Tuning a nanobody against a bacterial OmdA domain protein

A tryptophan set in a helix is the landmark of this site on the target, a bacterial OmdA domain containing protein. The site also takes in the target's N-terminal loop, several acidic side chains and a largely hydrophobic patch of strands.

Target sequence: MTENALVLADVAAWRAWLAEHHDTARDVWLMIAKKNSRAATVTLDEALDEALCHGWIDSHRRAYDGDYYLQRYSPRTRRSPWSRINVAKAEALTSAGRMRPAGRAAVESAKTDGRWPT

The binder is a nanobody (VHH), which starts as: EVQLVESGGGLVQPGGSLRLSCAASGFTFSYYLTSWVRQAPGKGLEWIGRILGGGSADYNPSLKSLVTISRDNSKNTLYLQMNSLRAEDTATYYCATLLVITITEGLREYWGQGTTVTVSS

In silico complex, binder last:
């Protein structure tokens, strides 16, 4: 099984990748620069926020080397739970006008199915 | 099939200016950071700076006042603008990027062949 990975320079690159692939890709691993590394990539916080905007979510994390770690992202499914932290993030992103149609659809699906806390 | 090709080098007088180009092909240019590095004759590599996909750049502090890095993603081209050139800026100038295809293959560095700048009266 081949595990595809990307080393994306910034959040603009990740946003562009999601815009093109969010509805066809099964998953992707991002190489993310560690906090004290000289390497530059999209940050973990930026990556999660943008993923939520497109109806994607993070999952497994894996070590790589002294400068990078790997973080997996994939589309939310109808069984994907919503943590209180991610609810708060999605509400903030909606208020900021950042949620994309696929992200809004994921929120509405969760509200309909009773997976959206409160 | 990843290729980076520098151009625009040549002879320039002290105090002059020069713009170098790096043409990229074989990968999605806008996704990846790209860098300029130089090597003066008989010296080690000196990092000049890097630019992210969205256009934000970081520079070697000792060179920041002399150089500007930019990119045009629609043309797959990276630029280095150099001003107030001095004899010590004589070097071969390279562009470089870092890519990964699969986790197993890991990170790979890709470099151009370089373009030579000579600063001399």
């Amino acid at each position: 099984m081949t595990e595809n990975a990307l080393v994306l320079a910034d959040v603009a690159a990740w946003r562009a990748w999601l815009a093109e692939h969010h509805d066809t890709a099964r998953d992707v691993w991002l190489m993310i620069a560690k906090k004290n590394s000289r390497a530059a990539t999209v940050t973990l916080d930026e990556a999660l926020d943008e993923a939520l905007c497109h109806g994607w979510i993070d999952s497994h994390r894996r070590a790589y080397d002294g400068d990078y770690y790997l973080q997996r992202y994939s589309p939310r499914t109808r069984r994907s739970p919503w943590s209180r932290i991610n609810v708060a993030k999605a509400e903030a992103l909606t208020s900021a006008g950042r949620m994309r149609p696929a992200g809004r659809a994921a929120v509405e699906s969760a509200k309909t199915d009773g997976r959206w806390p409160t | 099939e990843v290729q980076l090709v520098e151009s625009g080098g040549g002879l320039v007088q002290p105090g002059g200016s020069l713009r170098l180009s790096c043409a990229a092909s074989g990968f999605t240019f806008s996704y990846y950071l790209t860098s300029w590095v130089r090597q003066a004759p008989g010296k080690g590599l000196e990092w000049i700076g890097r630019i992210l996909g969205g256009g934000s750049a970081d520079y070697n502090p000792s060179l920041k006042s002399l150089v500007t890095i930019s990119r045009d993603n629609s043309k797959n081209t990276l630029y280095l603008q150099m001003n107030s050139l001095r004899a010590e800026d004589t070097a071969t100038y390279y562009c470089a990027t870092l890519l990964v295809i699969t986790i197993t293959e890991g990170l790979r560095e890709y470099w151009g062949q370089g373009t030579t700048v000579t600063v001399s009266s």

All structures and binding outcomes here are computed rather than measured. Residues are numbered sequentially along each chain, not by an antibody scheme, and the nanobody's binding loops are called CDR1, CDR2 and CDR3. Each candidate is made from, and compared with, the best design so far: the current lead.

1. What is the predicted effect on binding of changing arginine 50 to isoleucine? Result: Strongly negative. In the current lead, Arg50 of CDR2 hydrogen bonds to the backbone of target Arg38. An isoleucine side chain cannot make that bond, which may be why this candidate has no reliable bound pose.

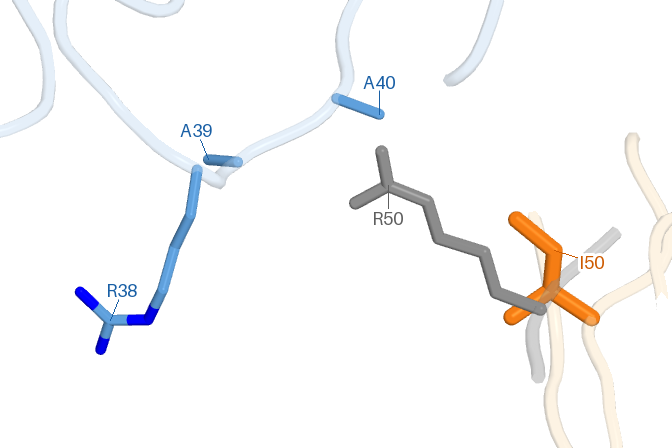
Arginine 50 (old side chain, gray) to isoleucine (new side chain, orange), with target Arg38, Ala39 and Ala40 in blue. Dashes in these pictures mark polar contacts in a single prediction; the discussion ignores those that don't recur across predictions.

2. Does predicted binding survive isoleucine 101 to valine plus leucine 107 to phenylalanine? Result: No, it weakens sharply. In CDR3, Ile101 pairs its backbone with target Ala5, while Leu107 nestles among target Val7, Met31, Tyr64 and Tyr68. The candidate cannot be placed with confidence. A rigid ring might crowd that patch, but this pair alone cannot show which mutation is responsible.

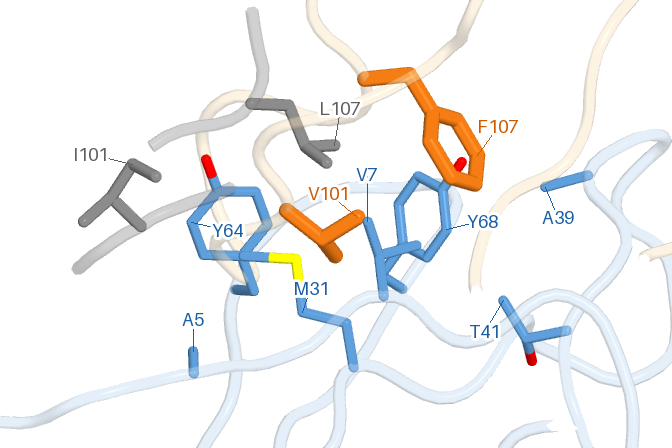
Leucine 107 to phenylalanine and isoleucine 101 to valine, overlaid on the earlier pose, with target Ala5, Val7, Met31, Tyr64 and Tyr68.

3. Briefly: tyrosine 31 to tryptophan and predicted binding? Result: Impairs it greatly. Tyr31 of CDR1 lies against target Leu8, Ala13 and Trp17, and its backbone bonds to that of target Ala9. Tryptophan is still aromatic, but no convincing complex emerges, perhaps because its double ring fits the space poorly.

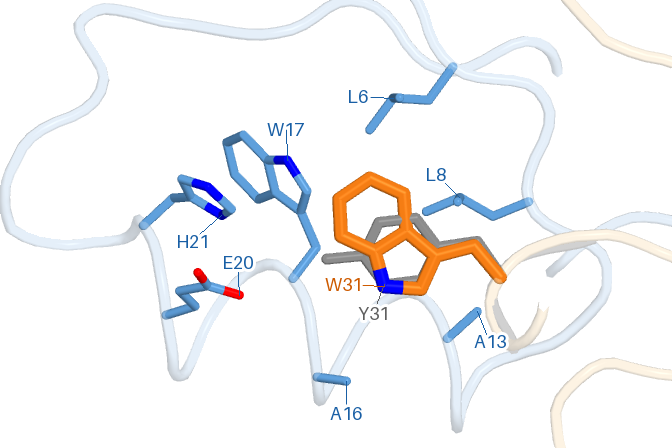
Tyrosine 31 to tryptophan, with target Leu8, Ala13, Trp17 and Glu20.

4. How are glycine 54 to tyrosine and glycine 106 to tryptophan expected to affect binding? Result: Very negatively. The backbone of Gly54 in CDR2 hydrogen bonds to target Asp10, and Gly106 in CDR3 only grazes target Tyr64. The pose becomes uncertain. Either large ring could clash or distort a loop that relies on glycine's flexibility.

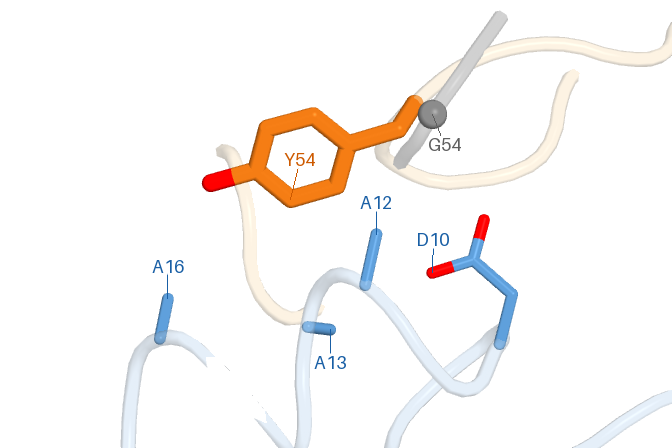
Glycine 54 to tyrosine, with target Asp10, Ala12, Ala13 and Ala16.

5. Does modelled binding stay intact with tyrosine 32 to isoleucine and arginine 50 to valine? Result: No, it falls steeply. The nanobody gives up both the CDR1 ring resting on target Val7 and the side chain that bonds to target Arg38, and its placement is unresolved. Losing Arg50 may be enough, judging from candidate 1.

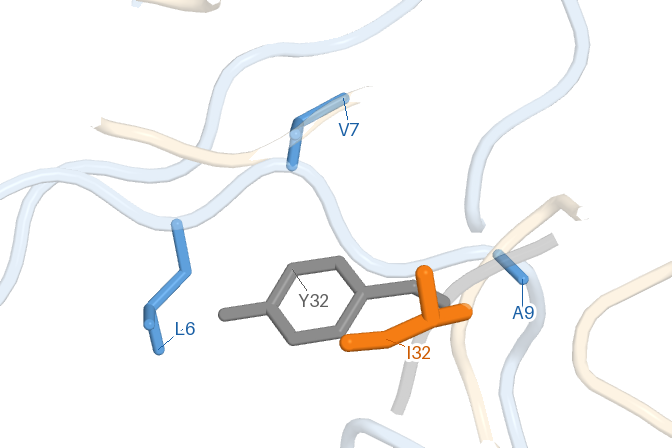
Tyrosine 32 to isoleucine, overlaid on the earlier pose, with target Leu6, Val7 and Ala9.

6. In short, what does glycine 53 to arginine do to predicted binding? Result: Impairs it severely. Gly53 of CDR2 hydrogen bonds through its backbone to target Asp10. A positive charge near an aspartate sounds attractive, yet no dependable pose results. This turn probably needs glycine's small size or backbone freedom.

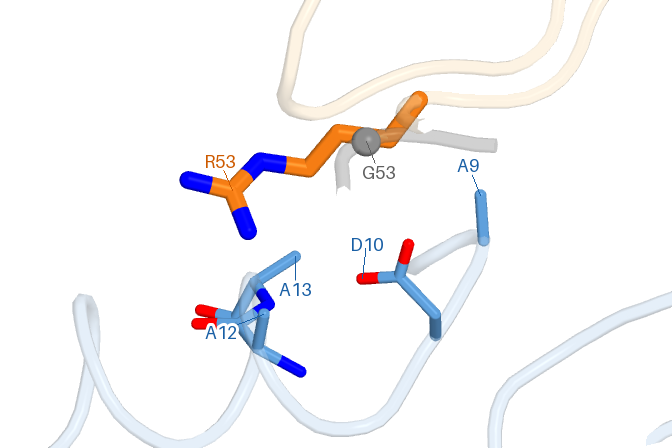
Glycine 53 to arginine, with target Ala9, Asp10, Ala12 and Ala13.

7. What is the computed effect on binding of leucine 107 to valine? Result: Strongly negative. The nanobody's Leu107 covers target Val7, Met31, Tyr64 and Tyr68, with a backbone hydrogen bond to Tyr64. Valine is also hydrophobic but shorter, and it gives no trustworthy pose, suggesting that shape matters here as well as greasiness.

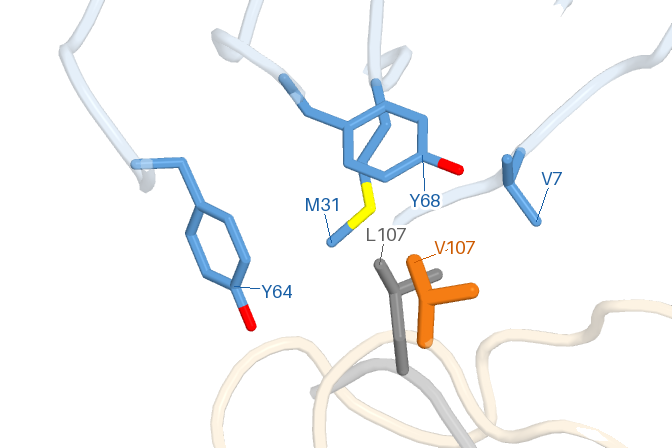
Leucine 107 to valine, with target Val7, Met31, Tyr64 and Tyr68.

8. Does predicted binding withstand glycine 53 to lysine and isoleucine 103 to leucine? Result: No, it weakens greatly. Ile103 of CDR3 touches target Glu3, Trp29 and Leu70 and pairs backbones with Glu3. Leucine shifts the branch point there, while lysine puts a long chain beside target Asp10, echoing candidate 6. The pose is unclear, and either mutation could contribute.

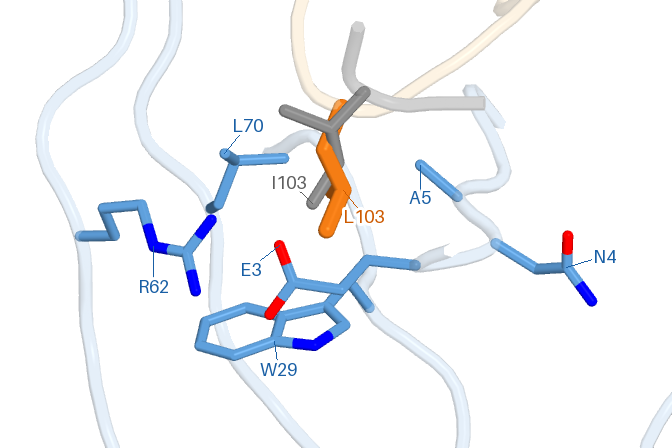
Isoleucine 103 to leucine, overlaid on the earlier pose, with target Glu3, Trp29 and Leu70.

9. Briefly: isoleucine 101 to serine with threonine 102 to glycine, and expected binding? Result: Impairs it. These CDR3 residues follow the target's N-terminal loop, Ile101 bonding to the backbone of target Ala5 and Thr102 leaning on target Thr2. The candidate has no well-defined pose, possibly because smaller residues loosen this stretch.

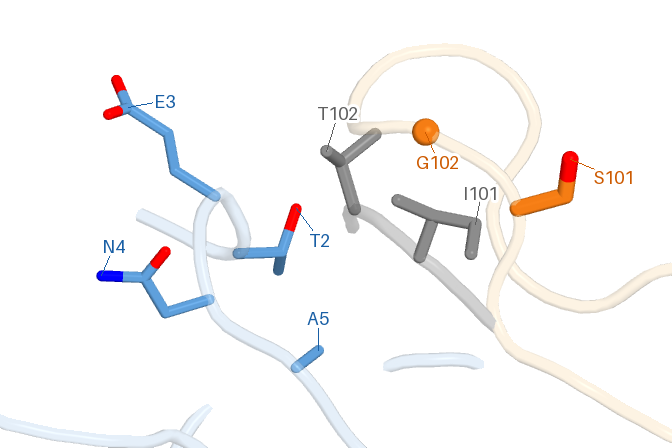
Threonine 102 to glycine and isoleucine 101 to serine, with target Thr2, Glu3, Asn4 and Ala5.

10. What effect is tyrosine 31 to serine predicted to have on binding? Result: A large negative one. Serine keeps a hydroxyl but lacks the ring that meets target Leu8, Ala13 and Trp17. Losing that hydrophobic cover plausibly explains why the nanobody no longer settles convincingly on the target.

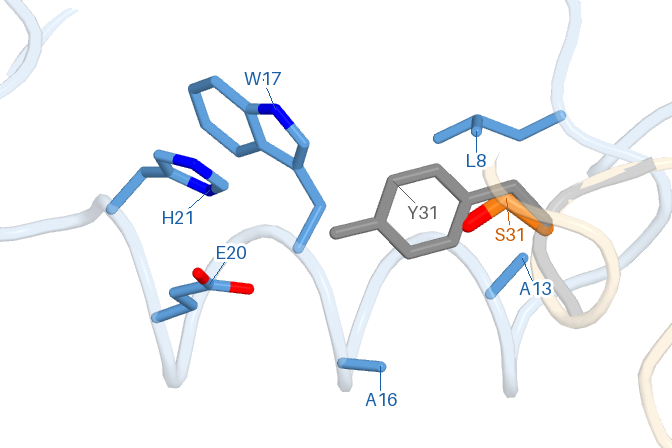
Tyrosine 31 to serine, overlaid on the earlier pose, with target Leu8, Ala13 and Trp17.

11. Does computed binding survive glycine 53 to tyrosine and glycine 54 to serine? Result: No, it drops sharply. Both CDR2 glycines offer their backbones to target Asp10. Added side chains may disturb that close approach, but no reliable structure shows how, and the two effects cannot be separated.

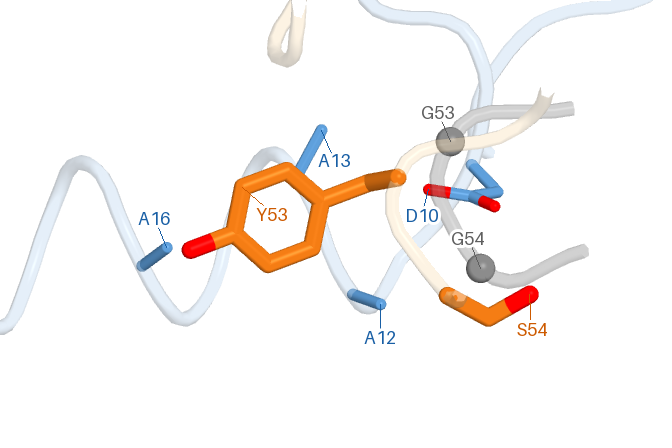
Glycine 53 to tyrosine and glycine 54 to serine, with target Asp10, Ala12 and Ala13.

12. In brief, what does leucine 33 to tyrosine do to modelled binding? Result: Impairs it. Leu33 of CDR1 only brushes target Ala9 and Ala40, whereas tyrosine packs against Ala9. In CDR3, Ile103 gains contact with target Ala5, but Ile101 loses its backbone bond to that residue. A closer local contact does not guarantee a better interface overall.

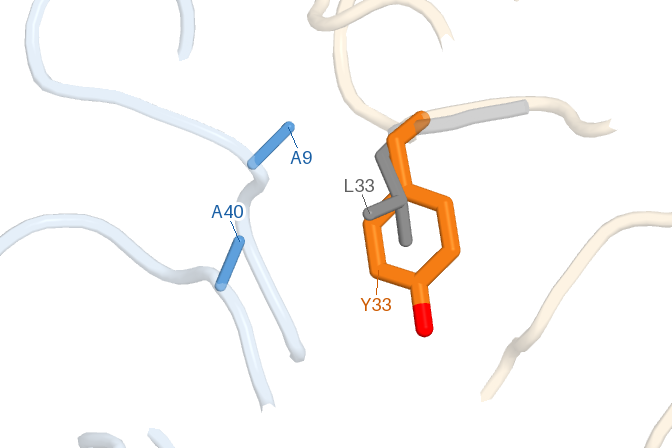
Leucine 33 to tyrosine, with target Ala9 and Ala40.

13. What is the expected effect on binding of tyrosine 32 to tryptophan with isoleucine 103 to valine? Result: Strongly negative. One mutation enlarges the ring over target Val7, and the other shortens the side chain reaching target Trp29 and Leu70. Crowding, lost packing or both could account for the uncertain pose.

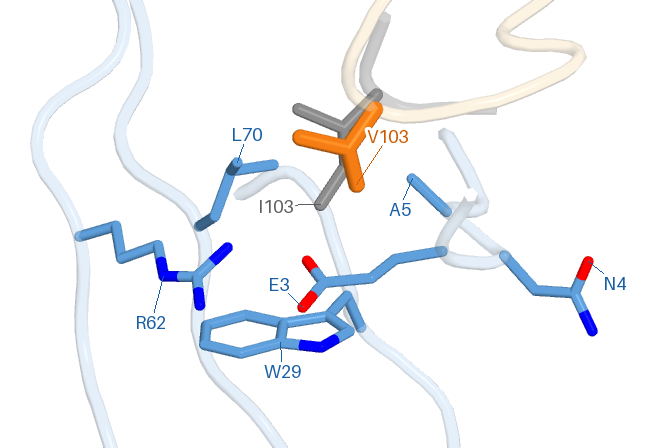
Isoleucine 103 to valine, with target Glu3, Ala5, Trp29 and Leu70.

14. Does predicted binding hold up after tyrosine 31 to valine? Result: No, it weakens greatly. Valine is hydrophobic but probably too short to span target Leu8, Ala13 and Trp17, and no clear pose is found. With tryptophan and serine also faring badly, this CDR1 position seems to need tyrosine's particular size and shape.

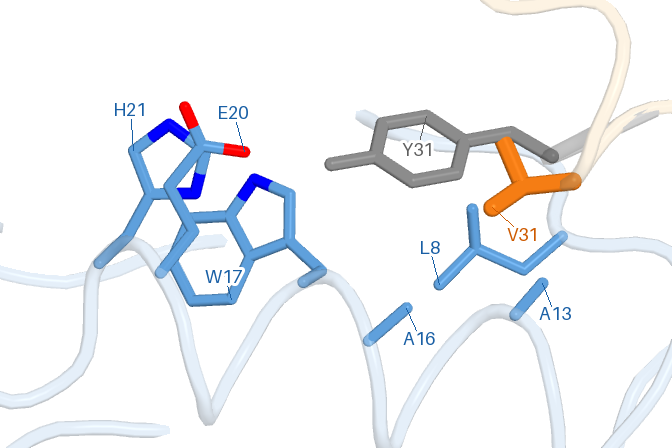
Tyrosine 31 to valine, overlaid on the earlier pose, with target Leu8, Ala13 and Trp17.

15. Briefly: threonine 102 to glycine alone, and predicted binding? Result: Impairs it. Thr102's contact with target Thr2 disappears, and glycine finds no stable replacement. The backbone bonds from nanobody Ile101 to target Ala5 and from nanobody Ile103 to target Glu3 go too, so threonine may help hold its neighbours in line.

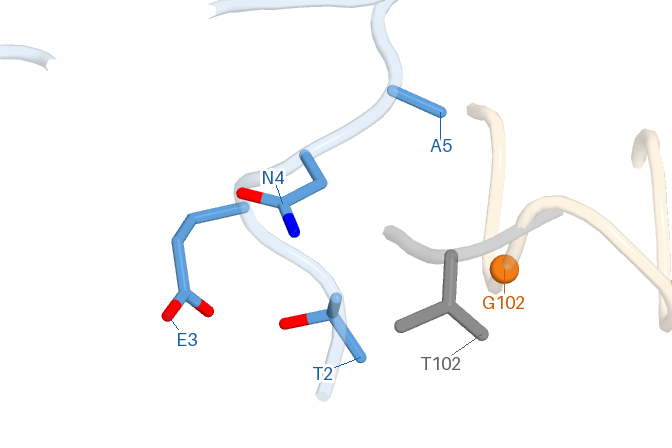
Threonine 102 to glycine, with target Thr2, Glu3, Asn4 and Ala5.

16. What is the predicted effect on binding of serine 30 to arginine with glycine 54 to alanine? Result: Positive. Ser30 of CDR1 scarcely reaches target Ala13, but Arg30 forms a salt bridge with target Glu20, and Ala54 retains the backbone bond to target Asp10. The nanobody's Tyr31 also gains a hydrogen bond to Glu20, while its Leu52 loses contact with target Ala9. The charge pairing is a plausible contributor, though neither mutation is tested alone. Both carry forward in the current lead.

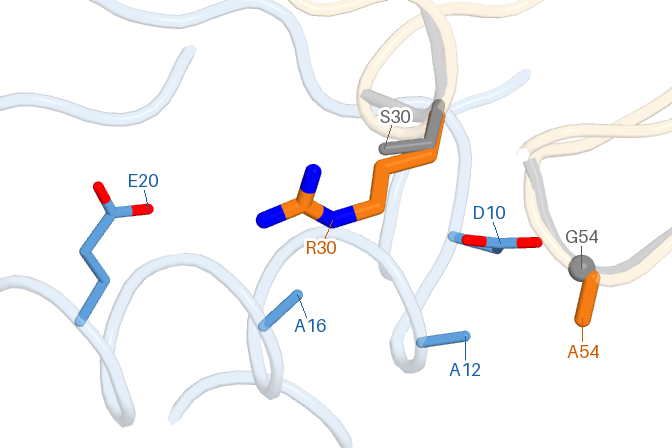
Glycine 54 to alanine and serine 30 to arginine, with target Asp10, Ala12, Ala16 and Glu20.

17. Does modelled binding survive tyrosine 32 to tryptophan on its own? Result: No, it weakens severely. The nanobody's Tyr32 rests on target Val7, and the larger ring leaves the complex poorly defined. The fit there appears shape-specific, and this mutation could have been enough to sink candidate 13.

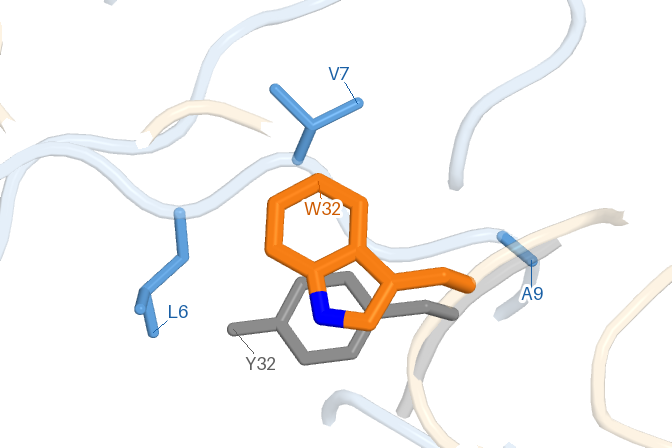
Tyrosine 32 to tryptophan, with target Leu6, Val7 and Ala9.

18. In short, what do leucine 99 to arginine and isoleucine 101 to aspartate do to computed binding? Result: Impair it greatly. In CDR3, Leu99 lightly contacts target Val7, and Ile101 pairs backbones with target Ala5. No credible pose remains. Charges are probably costly beside these nonpolar residues, though each mutation's share is unknown.

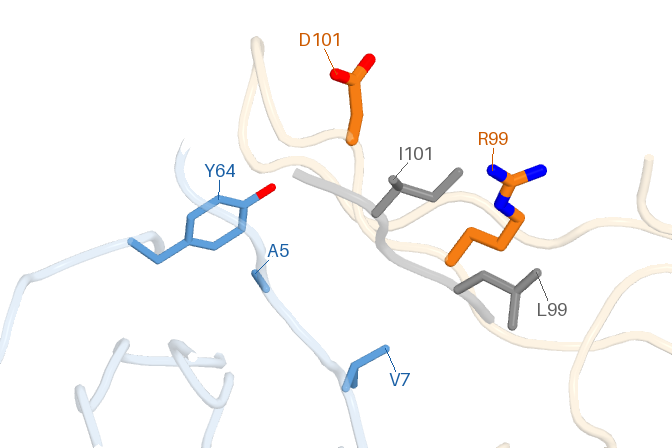
Leucine 99 to arginine and isoleucine 101 to aspartate, overlaid on the earlier pose, with target Ala5, Val7 and Tyr64.

19. What is the expected effect on binding of isoleucine 101 to valine alone? Result: Positive. Val101 merely skims target Thr2 and lacks Ile101's backbone bond to target Ala5, while nanobody Ile103 now packs against Ala5. The contacts do not fully explain the gain, since candidate 12 makes a similar trade and fares worse. The mutation joins the current lead. It also points to Phe107 as the likelier problem in candidate 2, although that candidate has a different parent.

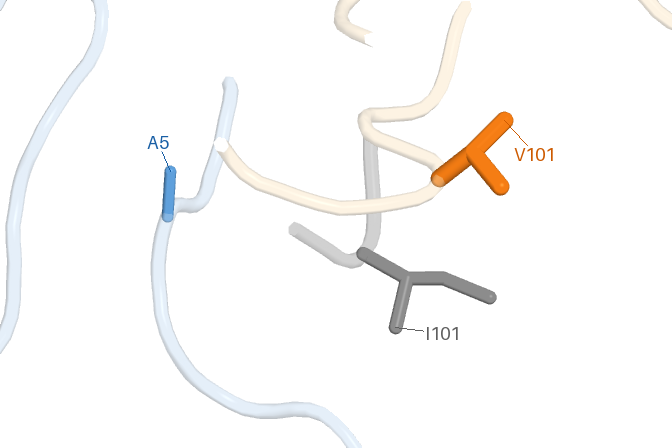
Isoleucine 101 to valine, with target Ala5.

The best design overall is candidate 19, which carries serine 30 to arginine, glycine 54 to alanine and isoleucine 101 to valine. It is predicted to be far better than the starting nanobody, and its interface is modelled with moderate confidence.

Final sequence: EVQLVESGGGLVQPGGSLRLSCAASGFTFRYYLTSWVRQAPGKGLEWIGRILGAGSADYNPSLKSLVTISRDNSKNTLYLQMNSLRAEDTATYYCATLLVVTITEGLREYWGQGTTVTVSS

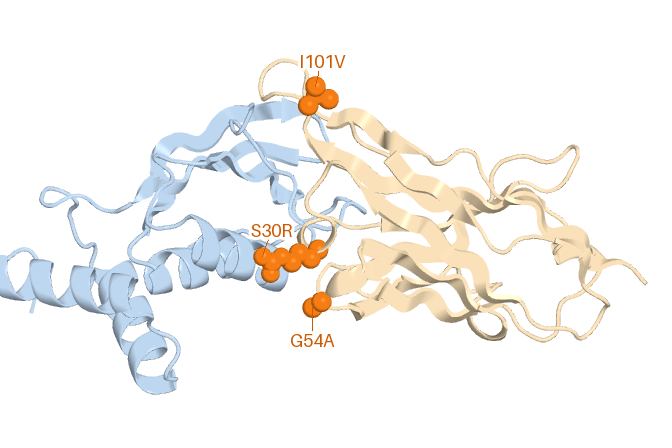
The whole final complex, with the target pale blue, the nanobody pale orange and the side chains that differ from the start as orange spheres.

What does this target want from a binder? In CDR1, the predictions favor tyrosine at 31, lying against target Leu8, Ala13, Ala16 and Trp17 and hydrogen bonding to target Glu20. Arginine at 30 supplies a positive partner for the same glutamate, although its benefit is seen only alongside Ala54. Tyrosine at 32 and leucine at 33 cover target Val7 and Ala9, and enlarging either is disfavored.

In CDR2, they favor arginine at 50, reaching the backbone of target Arg38, and very small residues presenting their backbones to target Asp10: glycine at 53, and alanine or glycine at 54.

In CDR3, they favor uncharged, branched side chains. Val100, never varied here, sits on target Ala5, Leu6, Val7 and Met31. Valine is preferred to isoleucine at 101, and threonine at 102 meets target Thr2. Isoleucine at 103 reaches target Ala5, Trp29 and Leu70, while leucine at 107 fits the patch around target Tyr64 and Tyr68.

The predictions argue against replacing the nanobody's Tyr31, Arg50 or Leu107, putting bulky side chains at 53 or 54, or introducing glycine or charges where CDR3 runs along the target's N-terminal loop.